# Mutating a minibinder against a PaaI family thioesterase

The starting design is a 65-residue minibinder that lays two helices across the strands of a PaaI family thioesterase from Aurantiacibacter spongiae. All structures here are computed, so every effect on binding is a prediction rather than a measurement.

Target: MTDADLPNTGVRERPAEADWTTVPEADIVNFNRDVLGEKLIRLDSATIARLRVIPREVHRNPMGTLHGGFVMALVDYAMFAGSAALKGQTGILPAVTIDLGVRFVGAGDMERPVDVLVEMVKETGRMVFLRGSVMQEDDLVASWDGILRKVAKKA

Starting design: SEEEEIQEIITILKEIRDYLQQNNVKDETLLHNFLKVVEYFGGQKDPEVQVLLAQVRDLAEAALQ

In silico complex, binder last:
């Protein structure tokens, strides 16, 4: 018996929603590798990237919820990784942060993944203008917007 | 160098100014972020930068009205 008819039907699993990848990390101790930890990324659509981290104990604030500074740092990172993903690239966009605004609207939960949704509002020759949300499942933790200044790659 | 940075800022601001002049930009988040770019470079004393900062500010504020 061959699987030819089974694999070619519309019943097969769709990879788009299941296609998480790990964002590559430099093999050197640094904040993004060691404090933020393993980061998963996918495209929700052509215009929205999603970065996911599973909280660790180091991310807990003294009150027992997600540390606000961790959320802000994750958003900052997501601007670079999300921009790269939306441009069809792996890793992070070569850039520096100009501005980042985060508005906390819900308490973060240590027991669920933290997702940063990233939308590129406008890209110019030198700048990237971004916005998005921080979600845990359907719960809104924060909204944010930010600005990256792109850096030239050396030849 | 300091001169290369001034030229980079001029390029950035001209791109934003030209975009605002050539488009009817309606996105309020984007317009406020253009104003944040103006604030970010506001300490630069170069006369051409200061002119461009004012131009971008005026265009973004007008679009917000």
């Amino acid at each position: 018996m061959t699987d030819a008819d089974l694999p070619n039907t519309g019943v097969r699993e769709r990879p788009a929603e299941a296609d998480w990848t790990t964002v590559p990390e430099a093999d050197i101790v640094n904040f993004n590798r060691d404090v933020l930890g393993e980061k998963l990324i996918r495209l929700d659509s052509a215009t929205i990237a999603r970065l996911r981290v599973i909280p660790r104990e180091v991310h807990r604030n003294p009150m027992g919820t997600l540390h606000g500074g961790f959320v802000m740092a994750l958003v900052d990172y997501a601007m670079f990784a999300g921009s790269a993903a939306l441009k069809g690239q792996t890793g992070i966009l070569p850039a520096v942060t100009i501005d980042l605004g985060v508005r906390f609207v819900g308490a973060g939960d240590m027991e669920r993944p933290v997702d940063v949704l990233v939308e590129m509002v406008k890209e110019t020759g030198r700048m990237v203008f971004l916005r998005g949300s921080v979600m845990q499942e359907d719960d809104l933790v924060a909204s944010w917007d930010g600005i990256l200044r792109k850096v030239a790659k050396k030849a | 160098s300091e001169e290369e940075e001034i030229q980079e800022i001029i390029t950035i601001l001209k791109e934003i100014r030209d975009y605002l002049q050539q488009n009817n930009v309606k996105d309020e988040t984007l317009l406020h972020n253009f104003l944040k770019v103006v604030e970010y470079f506001g300490g630069q004393k170069d006369p051409e930068v200061q002119v461009l900062l004012a131009q971008v500010r005026d265009l973004a504020e007008a679009a917000l009205q």

Residues numbered 98 and above belong to the target, and all others named here belong to the binder. From helix 2, L30, N33, F34 and V37 cover a hydrophobic patch formed by V121, M127, F129 and I147. Helix 1 runs past the target's T124–R126 loop, with I12 lying against R126, M127 and R149. Salt bridges surround this core: E5 to R149, E8 to R126, D27 to R131, and K36 to D99 and D145.

Each trial is compared with the parent sequence, the best design up to that point.

## Trial 1: L30K

L30K is predicted to bind far more weakly. Leucine rests against V121, K122 and F129, whereas the lysine variant cannot be placed reliably. A positive charge is probably unwelcome on this nonpolar surface, especially beside K122.

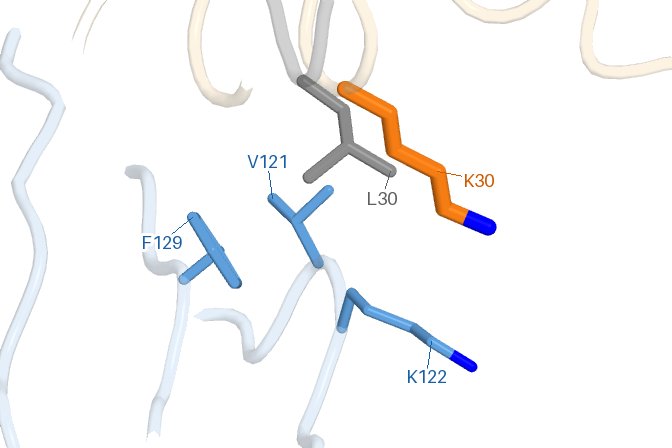
L30K beside V121, K122 and F129, with the old side chain gray, the new one orange and target residues blue. These views use one predicted model apiece and draw its polar contacts as dashes; the description keeps to bonds found in a majority of the models.

## Trial 2: D27E

D27E ranks about level with the parent sequence and is not kept. Either acid reaches R131 from this binder loop, suggesting some tolerance for length. A new hydrogen bond from N33 to D145 brings no evident benefit.

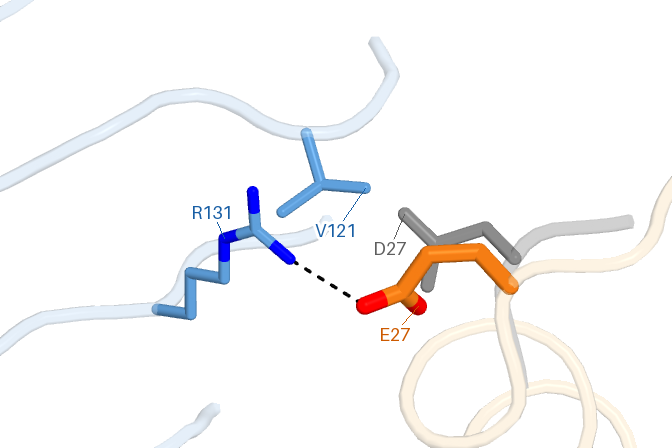
D27E with target residues V121 and R131.

## Trial 3: N33R/V37L

N33R/V37L is a much poorer predicted binder. Both original residues touch F129 and I147, and V37 also meets M127. The variant has no dependable binding mode. Charge over the patch or crowding at position 37 could be responsible.

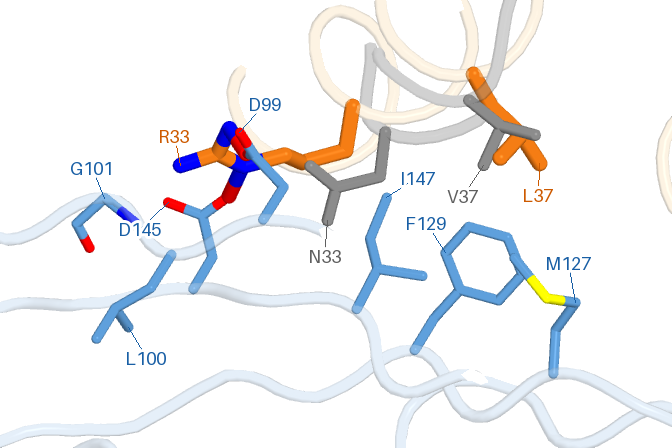
N33R/V37L facing target residues including M127, F129 and I147.

## Trial 4: L30V

L30V is predicted to weaken binding greatly, leaving the binder's placement uncertain. Valine is still hydrophobic, but it is shorter and branches nearer the backbone, so it probably cannot fill leucine's space against V121, K122 and F129.

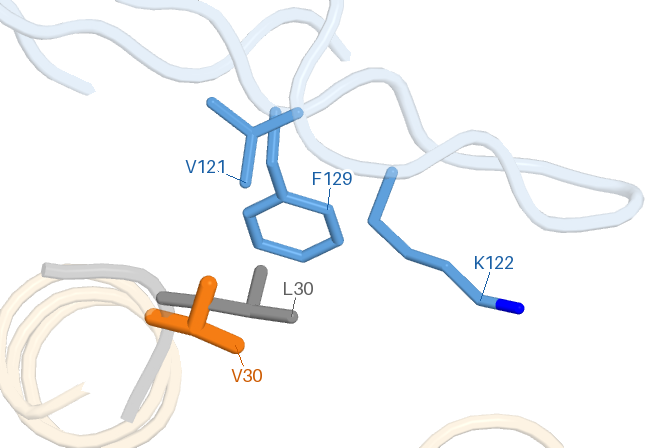
L30V with target residues V121, K122 and F129.

## Trial 5: E15K/Y19H

E15K/Y19H ranks lower. K15 lies against T124 and G125 but gives up glutamate's hydrogen bond to the R126 backbone, while H19 preserves the contact with K122. I12 loses R149, although E8 and F41 now engage that arginine and N33 bonds to D145. The missing backbone bond is a plausible cause, but neither mutation is tested alone.

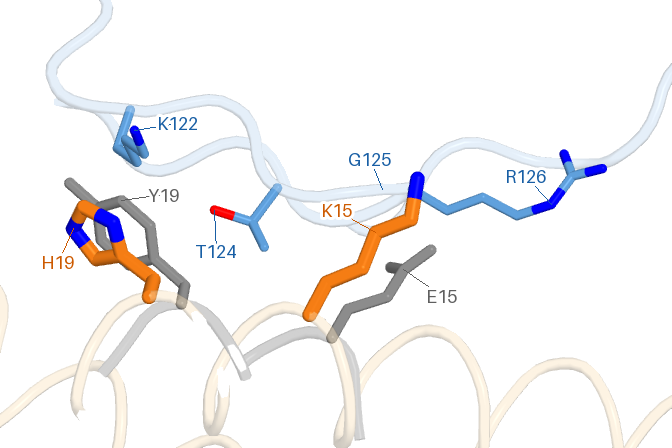
E15K/Y19H near target residues K122, T124, G125 and R126.

## Trial 6: E8L

E8L is predicted to bind more weakly. Leucine touches R126 and R149 but cannot replace glutamate's salt bridge to R126. E5 and I12 also lose their hold on R149. These arginines appear to favor an acidic neighbor on helix 1.

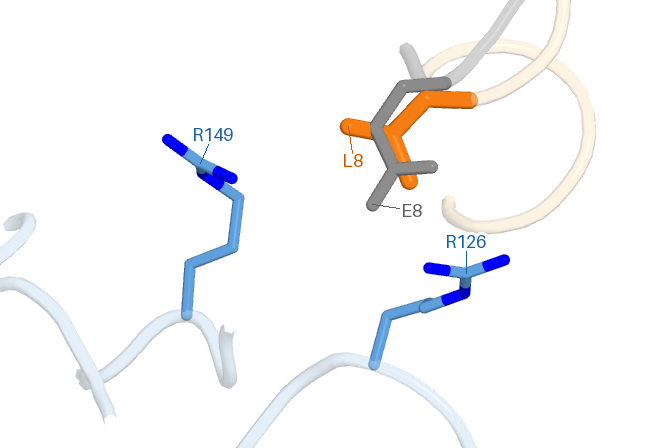
E8L beside target residues R126 and R149.

## Trial 7: I12Y/K36R

I12Y/K36R ranks far lower. No reliable arrangement replaces the one in which I12 meets R126, M127 and R149 and K36 pairs with D99 and D145. Arginine conserves the charge, which makes the bulky tyrosine the likelier cause.

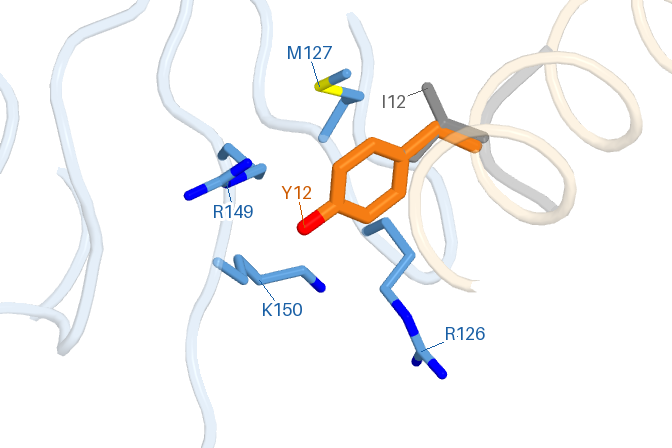
I12Y among target residues R126, M127, R149 and K150.

## Trial 8: I12V

With I12V, the design is a much poorer predicted binder. Valine still touches R126 and M127 but no longer reaches R149. So large a penalty for removing one carbon suggests that this site must be filled closely.

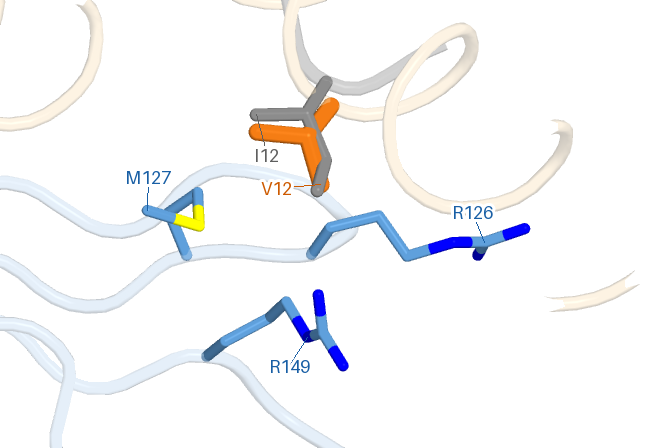
I12V with target residues R126, M127 and R149.

## Trial 9: E15W

E15W is predicted to weaken binding. Tryptophan trades the R126 backbone hydrogen bond for contact with K122 and T124. L30 loses K122 and I12 loses R149, though E8 gains a salt bridge to R149. As with K15, added packing seems a poor substitute for a hydrogen bond to the loop.

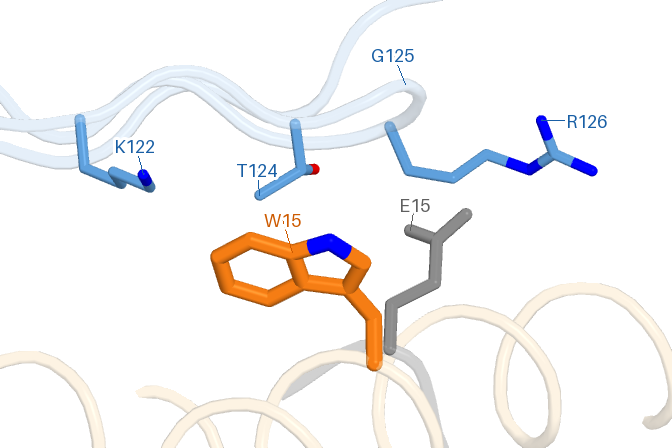
E15W near target residues K122, T124, G125 and R126.

## Trial 10: E5D/E8L

E5D/E8L is a poorer predicted binder. The shorter D5 loses the salt bridge to R149 and finds no lasting partner. L8 again touches both arginines without pairing with either. Because E8L alone also ranks lower, the contribution of E5D is unclear.

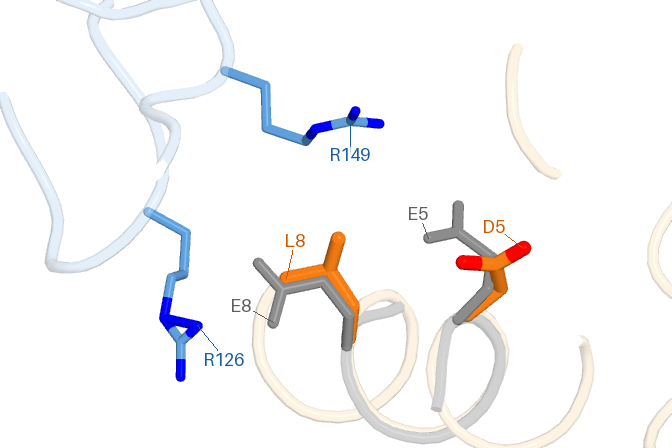
E5D/E8L with target residues R126 and R149.

## Trial 11: I16K

I16K is predicted to bind much more weakly. I16, on helix 1, only grazes F129, so its contacts do little to explain why the variant lacks a convincing fit. Lysine may bury a charge or disturb packing between the binder's helices.

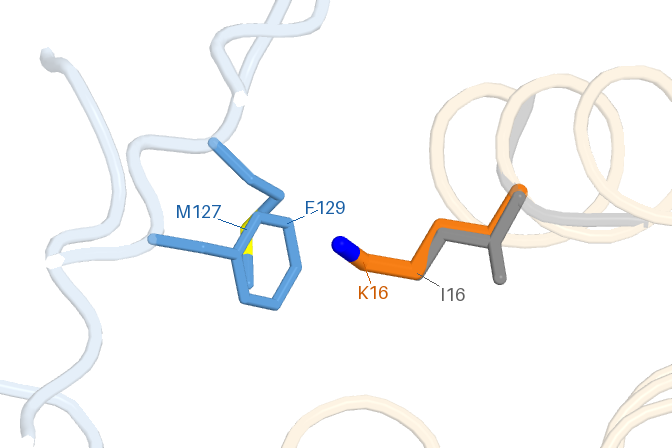
I16K, laid onto the parent sequence's pose, near target residues M127 and F129.

## Trial 12: L30E/F34V

L30E/F34V ranks far lower and yields no trustworthy complex. Both original side chains cover F129, with L30 extending to V121 and K122. Charging one and shrinking the other probably dismantles the hydrophobic core, though their effects cannot be separated.

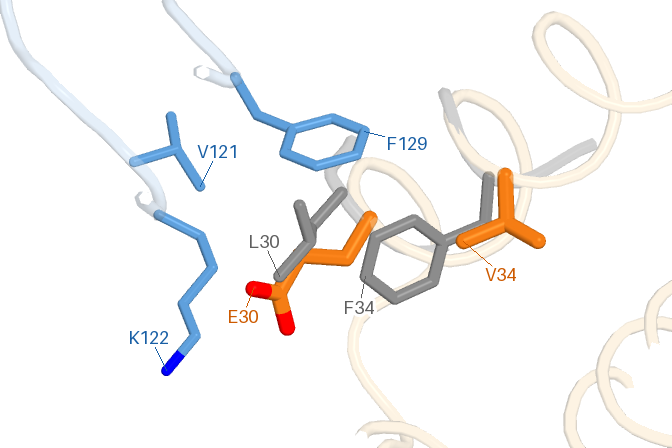
L30E/F34V facing target residues V121, K122 and F129.

## Trial 13: N33M

N33M is predicted to bind more tightly and becomes the parent sequence. Methionine retains asparagine's contacts with F129 and I147 and also reaches V121, while T29 slips away from D145. A flexible, nonpolar side chain likely suits this patch better than a polar amide.

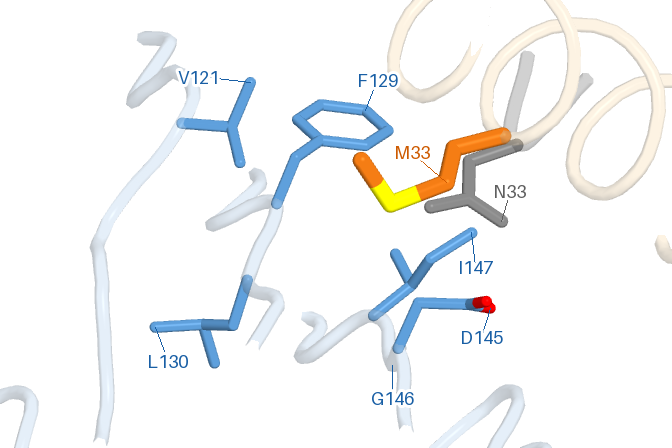
N33M with target residues including V121, F129 and I147.

## Trial 14: Y40F

Y40F leaves predicted binding essentially unchanged, and tyrosine stays. Either ring leans on I98 from helix 2, so the hydroxyl appears to contribute little.

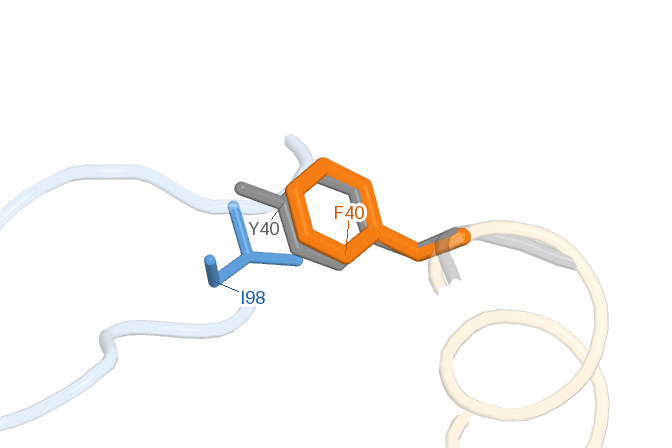
Y40F beside target residue I98.

## Trial 15: E5D/V37I

E5D/V37I is predicted to weaken binding sharply. D5 again loses the bridge to R149, while I37 keeps valine's partners, M127, F129 and I147. Both trials that enlarge V37 fare very poorly, hinting at limited room, but each includes another mutation.

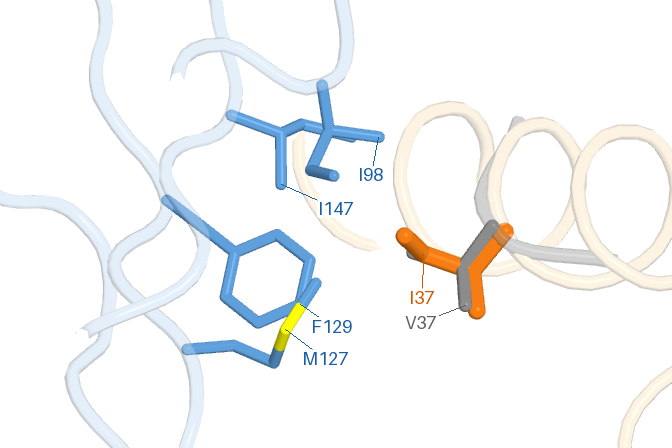
V37I among target residues I98, M127, F129 and I147.

## Trial 16: E8Q/I12W

E8Q/I12W is a far poorer predicted binder, with no well-defined position on the target. Glutamine removes the charge that pairs with R126, and tryptophan probably overfills isoleucine's site against R126, M127 and R149. Both may contribute.

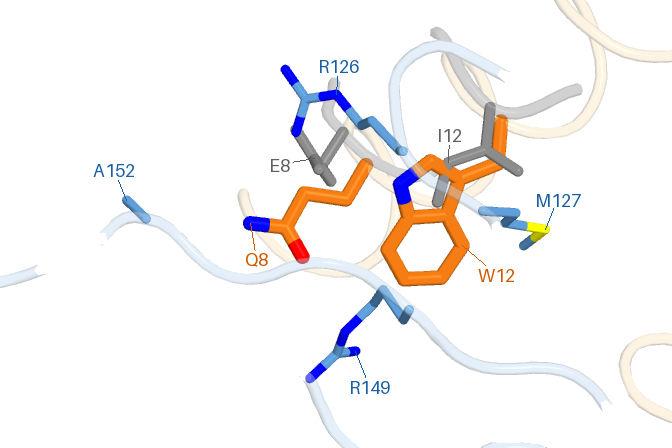
E8Q/I12W near target residues R126, M127, R149 and A152.

## Trial 17: K36R/F41Y

K36R/F41Y is predicted to strengthen binding, and both mutations join N33M in the parent sequence. R36 preserves lysine's salt bridges to D99 and D145. Where F41 only brushes R149 from helix 2, Y41 hydrogen-bonds to it and settles against M127. T29 also regains D145. The new hydroxyl offers an attractive explanation, but the gain can be assigned only to the pair. Arginine's acceptance here does point to I12Y as the problem in trial 7.

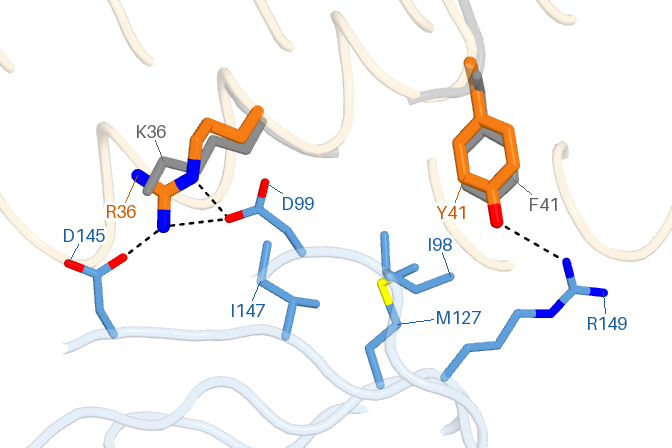
K36R/F41Y with target residues including D99, M127, D145 and R149.

## Trial 18: I12L/L30S

I12L/L30S ranks far lower, and its placement is unresolved. Small, polar serine probably leaves V121 and F129 poorly covered, in keeping with the other losses at position 30. Leucine's different branching may also spoil the fit of position 12 against R126, M127 and R149.

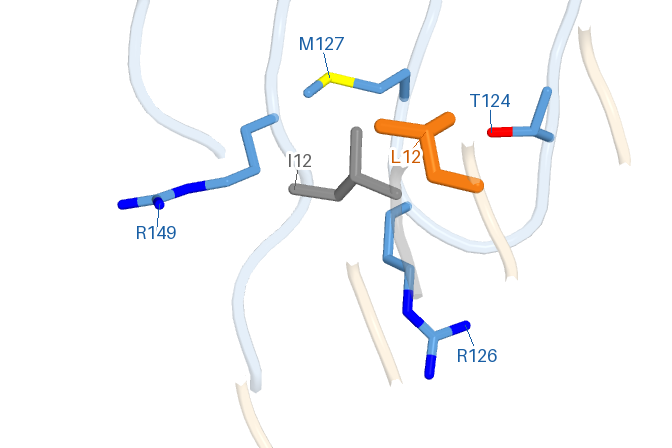
I12L beside target residues T124, R126, M127 and R149.

## Trial 19: T11D/D27N

T11D/D27N is predicted to bind more weakly. On helix 1, D11 adds a salt bridge to the existing contact with R126. Neutral N27 gives up the bridge to R131 and merely skims V121. Contacts from E15 to T124, T29 to D145 and M33 to V121 also disappear. These losses apparently outweigh the new ion pair.

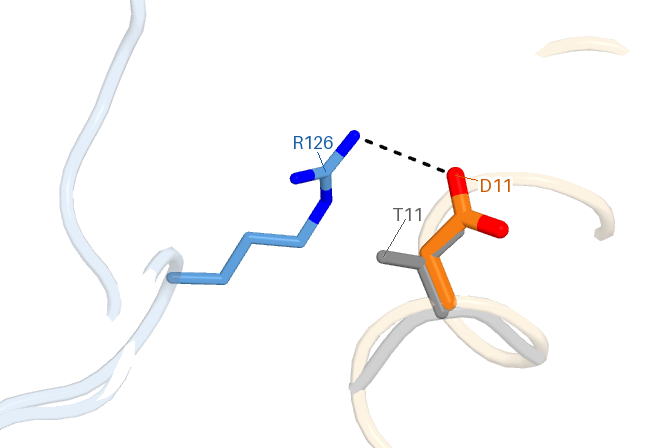
T11D with target residue R126.

## The final design: N33M/K36R/F41Y

The best design carries N33M/K36R/F41Y. It ranks far higher than the starting design, and its interface is predicted with confidence.

Final sequence: SEEEEIQEIITILKEIRDYLQQNNVKDETLLHMFLRVVEYYGGQKDPEVQVLLAQVRDLAEAALQ

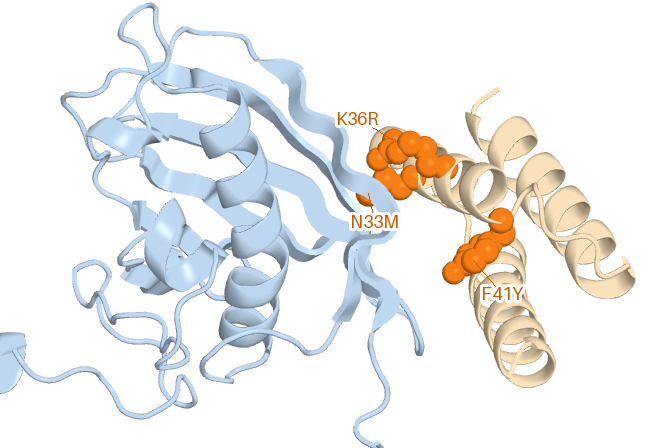
The final complex, with the target pale blue, the binder pale orange and the N33M, K36R and F41Y side chains as orange spheres.

## What this target wants from a binder

The predictions favor a closely fitted hydrophobic core over the target's V121, M127, F129 and I147. The binder supplies it with I12, L30, M33, F34 and V37. Shape matters alongside hydrophobicity: valine cannot stand in at 12 or 30, while methionine improves on asparagine at 33. At position 40, either tyrosine or phenylalanine serves against I98.

Around the core, the predictions favor complementary charges and hydrogen bonds. Glutamates at 5 and 8 meet R149 and R126, either acid at 27 meets R131, and a basic residue at 36 meets D99 and D145. E15 holds the backbone of the target loop, and Y41, favored together with R36, bonds to R149.

The changes to avoid, on these predictions, are charge at 16 or 30, a resized side chain at 12, and loss of the acid at 8 or 15. Enlarging V37, shortening E5 and neutralizing D27 also look unfavorable, though that evidence comes only from paired mutations.